An aspartate on a helix of the Xanthomonas DUF4189 domain-containing protein lay at the centre of the site studied here, ringed by hydrogen-bonding side chains from a designed nanobody. Every structure and outcome that follows came from computation, and none was measured.

Target sequence: MKEISMNVKIIIFFLTLMSTFSATAEQGCPPGQYPIGGQGVAACAPIPQGGSGQQDPRPIGKWIRTWGAVAHDPQNGILGVSLGKLSKREAEKDALNKCLEGGGADCKAWESYQNQCAAIAGPQKDGRDVPGAPYFARGPSLEDVQNTAKVGCASASGLTCAVLYSACSEPIFKSY

Starting nanobody: EVQLVESGGGLVQAGGSLRLSCVASGITIKNLDLAWYRQPPGNERDWVATILNKYSAYADSVKGRFTVSRDNAKNTLYLQMNSLEPEDTATYYCWDHQNYIWGQGTLVTVSS

A model of the two together, with the target as the first chain:
């Protein structure tokens, strides 16, 4: 440890630490996005206010906000979800189709969201999903909307709730 | 028109306590889904806690130290912060999930 071989181990430790730090800490989120998960940012979610802040004097493309949507058949408890669509109408149509494909008989568009995160929670009993109205939340943070959906679901049902679905509708880059 | 105004921030030593308030005007907070966020210097806003009626949830970093509550008669949201650490230094914001409104923020500085 105090000999030459231990000095090599110390050097390797420093290089490993520097490498890890450089790989994980150098990149923040792209413009128009924010970190999700709170600590040690590894992923990004779109913020409600918008797309990227462009600094290029001759743009090669643009960031386009995307839509997510949810369709629901409350009688059968079927959810259809859509993400990453270029319009509200496309997102709602895709969510409806997925609700029908999932076995829904009376699917209706329920909620839509653009350039933000969303979560749906449903009631549980004894650790199992049970029938009941789901609760939808949307907002700037995935962690927030997941917990807000559980809180809102618990307030409405009086039961413990679990997240059934969560996502963020991230912008996409379209080249000219 | 609709505003959320935070107060109660200040300088406190590590291990100390503060109580933040968020007073709403132009809107009634009864049955609203409300949250606290915080923004450490040079960093992004992080979720802290959410409350709806008697139900609440907390970020792992503040569980057991922070308590969110409200007083409907005073139209005020509270955050009781105990066992403060230097890492709790941030501007604290209240957030309204239904109307998508931020407060102006109140600065909390925890000295070591």
């Amino acid at each position: 440890m105090k000999e030459i071989s231990m000095n090599v181990k110390i050097i390797i430790f420093f290089l490993t630490l520097m490498s890890t730090f450089s790989a994980t800490a150098e990149q923040g989120c792209p413009p128009g996005q924010y970190p999700i998960g709170g600590q040690g940012v590894a992923a990004c979610a779109p913020i409600p206010q918008g797309g990227s802040g462009q600094q290029d004097p001759r743009p090669i493309g643009k960031w386009i906000r995307t839509w997510g949507a949810v369709a629901h058949d409350p009688q059968n408890g079927i959810l259809g979800v859509s993400l990453g669509k270029l319009s509200k109408r496309e997102a709602e149509k895709d969510a409806l189709n997925k609700c029908l494909e999932g076995g829904g008989a009376d699917c209706k568009a329920w909620e839509s969201y653009q350039n933000q995160c969303a979560a749906i929670a449903g009631p549980q009993k004894d650790g199992r999903d049970v029938p009941g109205a789901p609760y939808f939340a949307r907002g700037p943070s995935l962690e927030d909307v997941q917990n807000t959906a559980k809180v809102g679901c618990a307030s409405a049902s009086g039961l413990t709730c679990a997240v059934l679905y969560s996502a963020c509708s991230e912008p996409i880059f379209k080249s000219y | 028109e609709v505003q959320l105004v935070e107060s109660g921030g200040g300088l406190v030593q590590a291990g100390g306590s503060l109580r933040l308030s968020c007073v709403a005007s132009g809107i009634t907070i009864k049955n609203l889904d409300l949250a606290w966020y915080r923004q450490p210097p040079g960093n992004e806003r992080d979720w802290v806690a959410t409350i709806l009626n008697k139900y609440s949830a907390y970020a792992d970093s503040v569980k057991g130290r922070f308590t969110v509550s409200r007083d409907n008669a005073k139209n005020t949201l509270y955050l009781q912060m105990n066992s403060l650490e230097p890492e709790d230094t941030a501007t604290y914001y209240c957030w309204d999930h239904q109307n998508y409104i931020w407060g102006q923020g109140t600065l909390v500085t925890v000295s070591s």

Residues are numbered sequentially along each chain, not by an antibody scheme. That aspartate, target D144, formed hydrogen bonds with binder Y37 in the framework, T50 in CDR2 and H97 in CDR3, and T50 and H97 also bonded to target T148. Binder W47 lay against target E143, D144 and N147, while binder L52, N53 and Y55 gathered around target S155 at the helix's far end. Just before the helix, target P140 met binder W95, and target R138 met binder Y100. Each mutant was made from the incumbent, the best design so far, and compared with it.

## Mutant 1: T50N

The CDR2 edit T50N was predicted to bind worse. Threonine had hydrogen-bonded to target D144 and T148 while resting against T148, and with asparagine the nanobody could not be placed reliably. Asparagine can also form hydrogen bonds, but its polar atoms sit farther from the backbone, which may have spoiled the fit.

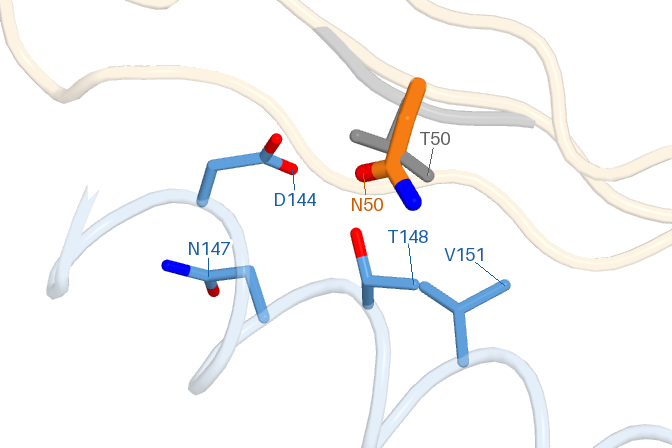
T50N is laid onto the earlier pose near target D144 and T148, with the old side chain gray, the new one orange and target residues blue. The close-ups each come from a single predicted structure, whose polar contacts are dashed; only those that persist from model to model count as bonds in the text.

## Mutant 2: Y55W

With Y55W, also in CDR2, predicted affinity fell. Tyrosine had lain against target A154 and S155 at the end of the helix. The mutant's position on the target was uncertain, so a poor fit for the broader indole ring was only a possible explanation.

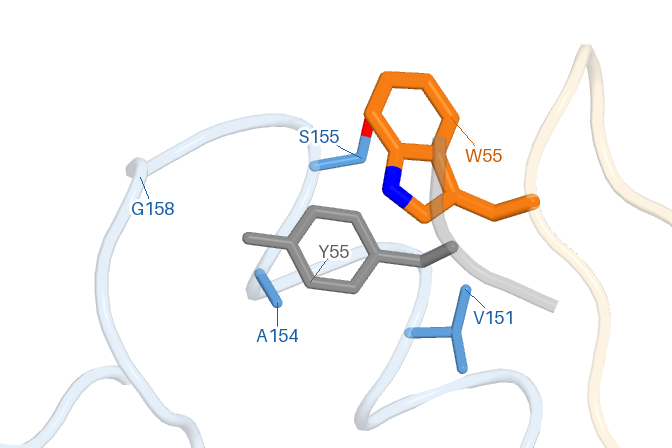
Y55W is shown with target V151, A154, S155 and G158.

## Mutant 3: D33Y

The CDR1 edit D33Y ranked lower than the incumbent. Aspartate had only grazed target Y135 and T148, and the tyrosine mutant gave no dependable model of the complex. Light contact does not always mean spare room, and an aromatic ring was perhaps more than this gap could hold.

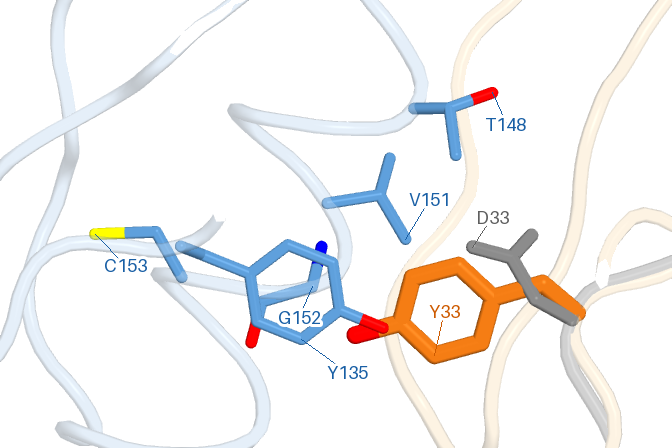
D33Y is laid onto the earlier pose beside target Y135, T148, V151, G152 and C153.

## Mutant 4: T50S

T50S made the nanobody less likely to bind, by the model. Serine kept a hydroxyl like the one threonine had offered to target D144 and T148, yet no trustworthy binding arrangement emerged. Both serine and asparagine lack threonine's methyl branch, which suggested that the branch helped to pack against T148 or to hold the hydroxyl in place.

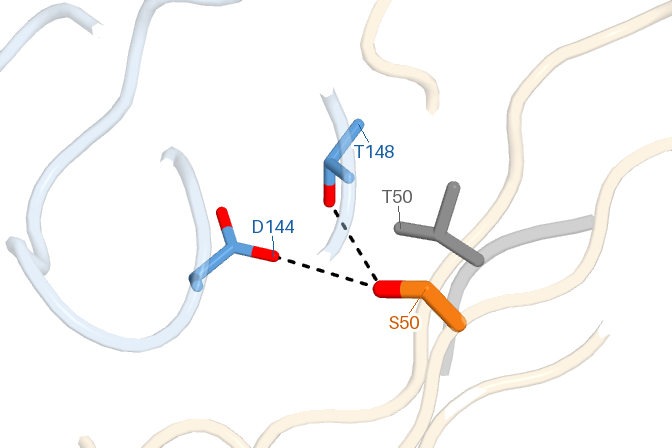
T50S is shown with target D144 and T148.

## Mutant 5: N53L

Predicted affinity decreased with N53L in CDR2. Asparagine had made a hydrogen bond to target S155, which the similarly sized but nonpolar side chain of leucine cannot do. Lost polarity was a plausible cause, although the mutant complex was too uncertain to confirm it. The starting design remained the incumbent.

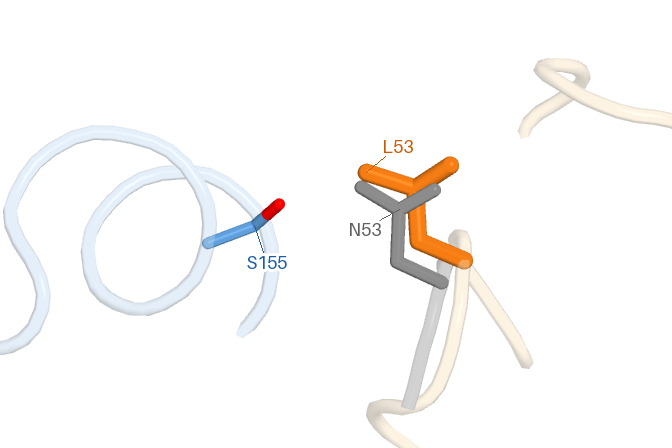
N53L is shown beside target S155.

## Mutant 6: D33V

D33V was predicted to bind better and became the incumbent. Like aspartate, valine only brushed target Y135 and T148. Elsewhere, binder H97 gained a hydrogen bond to the backbone of target R138, while binder N53 lost its bond to target S155.

Partly burying a charge without a partner is costly, so a small neutral residue may have suited this spot better than aspartate, without the bulk of tyrosine. The new H97 bond may also have contributed.

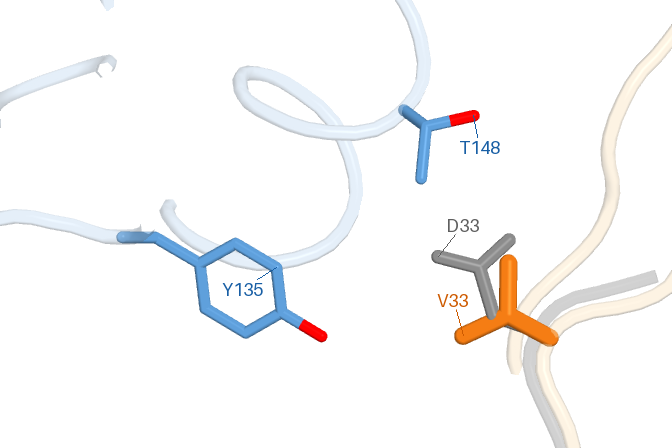
D33V is shown with target Y135 and T148.

## Mutant 7: Y100Q

Predicted affinity rose with the CDR3 edit Y100Q, which was carried forward alongside D33V. Tyrosine had leaned on target R138 and hydrogen-bonded to it, whereas glutamine bonded to Q116 in a target loop. Binder H97 also stopped packing against target D144. A flexible, neutral amide may have matched this polar patch better than a rigid ring, though the contacts alone did not clearly explain the gain.

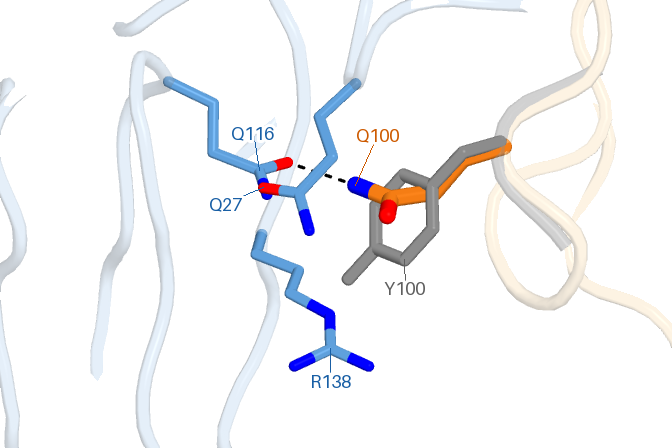
Y100Q is shown near target Q27, Q116 and R138, with the old binder laid onto the new pose.

## Mutant 8: H97Y

H97Y, in CDR3, ranked far lower. Histidine had bridged the backbone of target R138 and target D144 with hydrogen bonds while resting on T148. With tyrosine, the model could not settle on how the proteins met. Histidine's compact ring can bond through either nitrogen, and the longer tyrosine, with only a hydroxyl at its tip, probably could not reproduce that bridge.

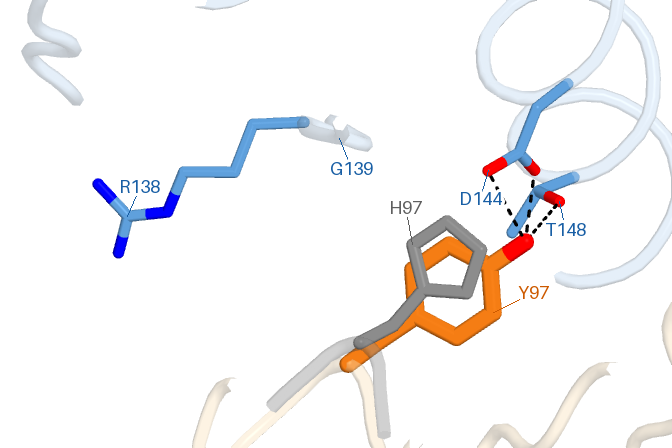
H97Y is shown with target R138, G139, D144 and T148.

## Mutant 9: Y55W

Y55W, now made on the D33V/Y100Q incumbent, was again predicted to bind worse. This time the contacts could be read, and tryptophan lay against target V151, A154 and S155 just as the incumbent's tyrosine did. They did not explain the loss, but the larger ring had found no new partner.

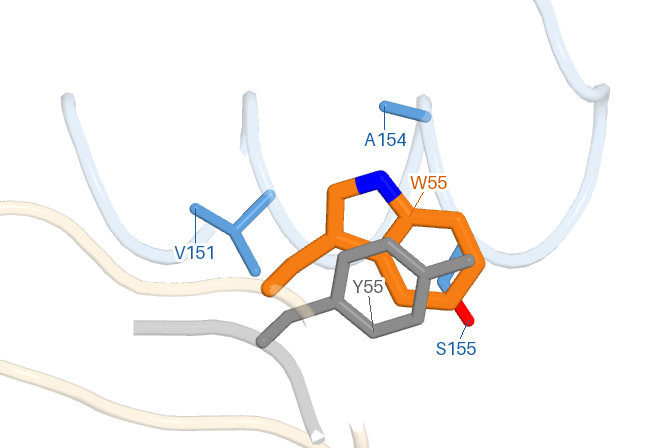
Y55W is shown with target V151, A154 and S155.

## Mutant 10: S56D

The CDR2 edit S56D left predicted affinity about the same and was not kept. Serine and aspartate each made only glancing contact with target V151. The position probably faced enough solvent to carry a negative charge with little cost or benefit.

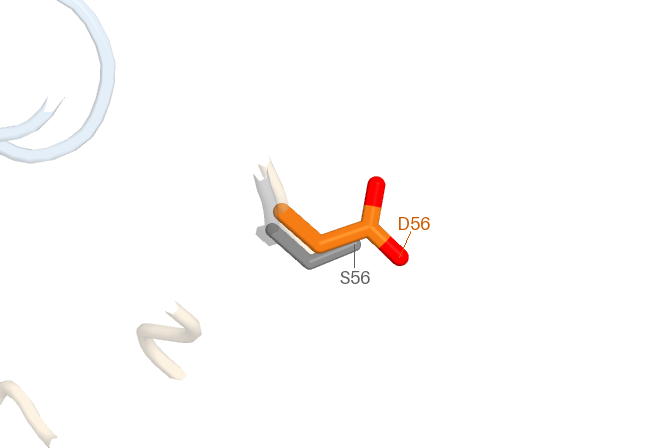
S56D is shown with no target residue close enough to be drawn.

## Mutant 11: Q100K

With Q100K, predicted affinity fell. Glutamine's hydrogen bond to target Q116 disappeared, and lysine brought its positive charge close to that of target R138. Repulsion and the lost bond were both likely contributors. The comparison suggested that length and flexibility were not enough at this position, and that charge mattered too.

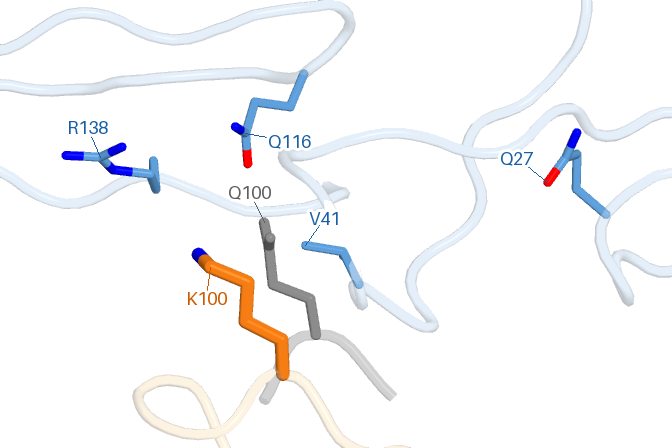
Q100K is shown with target Q27, V41, Q116 and R138.

## Mutant 12: A59G

A59G, in CDR2, ranked about level with the incumbent, which stayed in place. Neither alanine nor glycine did more than skim target E143. Binder N53 regained its hydrogen bond to target S155, but binder D60 came near the like charge of target E143. These effects may have cancelled, or each may have been small.

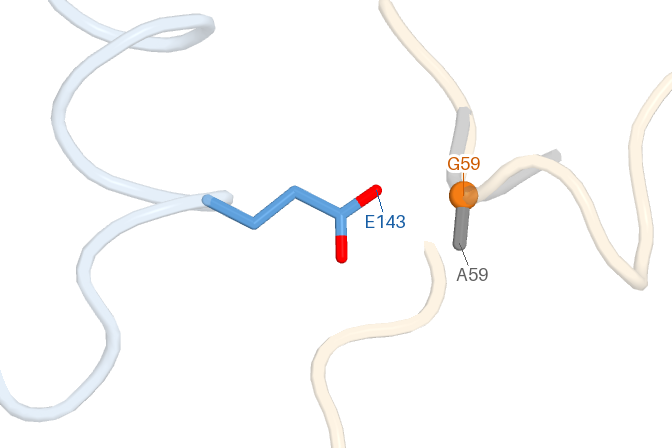
A59G is shown near target E143, with the old binder laid onto the new pose.

## Mutant 13: L52V

Predicted affinity increased greatly with the CDR2 edit L52V, making D33V/L52V/Y100Q the incumbent. Leucine had rested on target S155, while the shorter valine sat against V151 and G152, a turn earlier on the helix. Binder N53 also recovered its hydrogen bond to S155.

Glycine has no side chain and leaves a shallow hollow on a helix. Valine plausibly fitted that surface and let the CDR2 loop seat more snugly, an example of how a smaller residue can pack better.

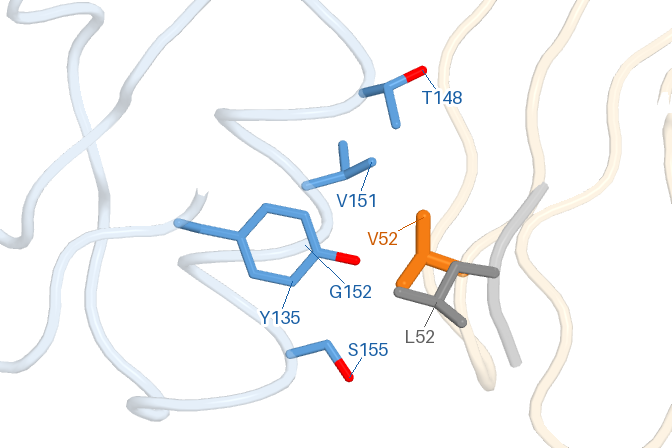
L52V is shown with target Y135, T148, V151, G152 and S155.

## Mutant 14: V52W

V52W was far less likely to bind, by the model. Valine had nestled against target V151 and G152, but the tryptophan mutant had no credible placement on the target. If even leucine was too long for this spot, a bulky indole would be expected to push the loop away from the helix.

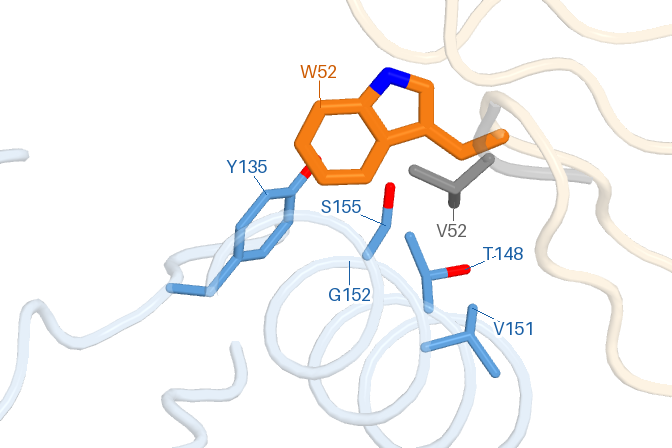
V52W is laid onto the earlier pose near target Y135, T148, V151, G152 and S155.

## Mutant 15: V52T

V52T ranked lower. Threonine kept valine's contact with target V151, lost the packing against G152 and formed a hydrogen bond to S155. In addition, binder K54 came to rest on target S155, and binder H97 bonded to target T148.

Threonine has nearly the shape of valine, with a hydroxyl in place of a methyl group. The added polar contacts apparently did not repay the loss of nonpolar surface against the helix.

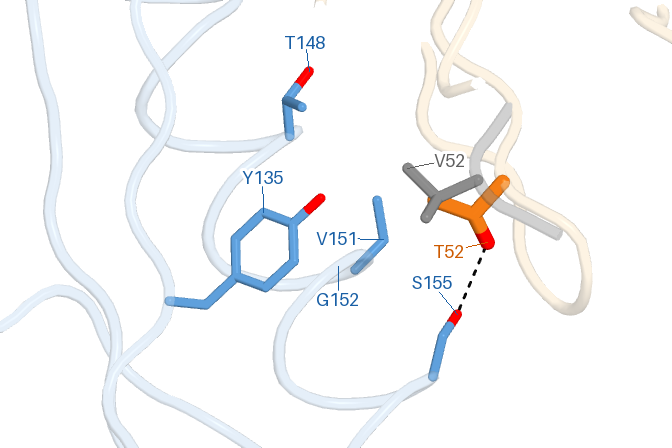
V52T is shown with target Y135, T148, V151, G152 and S155.

## Mutant 16: V52Q

V52Q was predicted to bind far worse. Glutamine gave up target V151 and G152 and lay against S155, as leucine had. Binder T50 gained packing against target V151 and binder H97 a hydrogen bond to target T148, but these did not rescue the mutant. Glutamine seemed to combine the drawbacks of leucine's length and threonine's polarity.

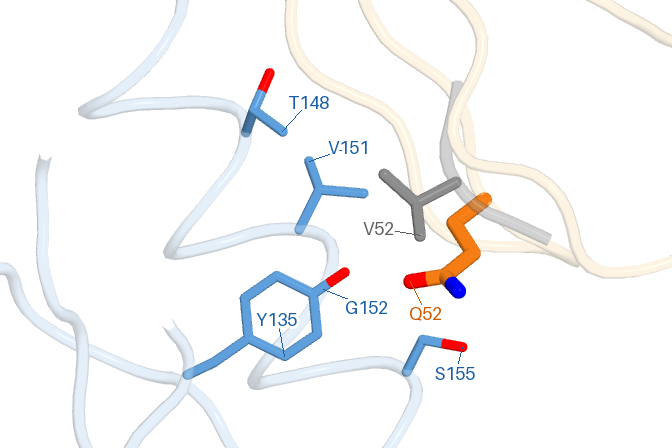
V52Q is shown with target Y135, T148, V151, G152 and S155.

## The final design and what the predictions favored

The best design was D33V/L52V/Y100Q. It ranked far higher than the starting nanobody, and its interface was predicted with confidence.

Final nanobody: EVQLVESGGGLVQAGGSLRLSCVASGITIKNLVLAWYRQPPGNERDWVATIVNKYSAYADSVKGRFTVSRDNAKNTLYLQMNSLEPEDTATYYCWDHQNQIWGQGTLVTVSS

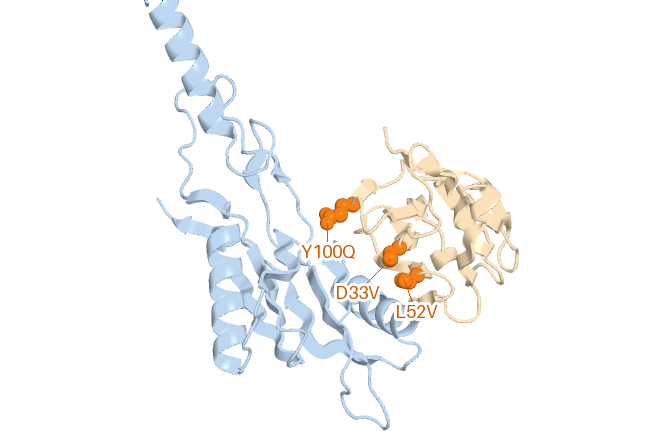
The whole final complex is shown with the target pale blue, the binder pale orange and the side chains that differ from the start as orange spheres.

The predictions favored a binder with a closely fitted polar core around target D144 and T148. Threonine at binder position 50 bonded to both, and histidine at 97 linked D144 to the backbone of target R138. Aromatic residues surrounded this core: binder Y37 and W47 packed against and bonded to D144, while W95 and W102 covered target P140. These aromatics, and binder A57 against target N147, were never edited, so their importance was inferred from contacts alone.

Farther along the helix, the model preferred a small, branched, nonpolar residue at binder position 52 against target V151 and G152, with asparagine at 53 bonding to S155 and tyrosine at 55 covering A154 and S155. It also favored a small uncharged residue at 33 and a neutral amide at 100, within reach of target Q116. Binder positions 56 and 59 each tolerated the edit tried.

The predictions argued against tyrosine at 33 or 97, tryptophan at 55, leucine at 53, serine or asparagine at 50, and a positive charge at 100 beside target R138. At 52, they favored keeping valine and avoiding longer, bulkier or polar side chains, even when these brought extra hydrogen bonds.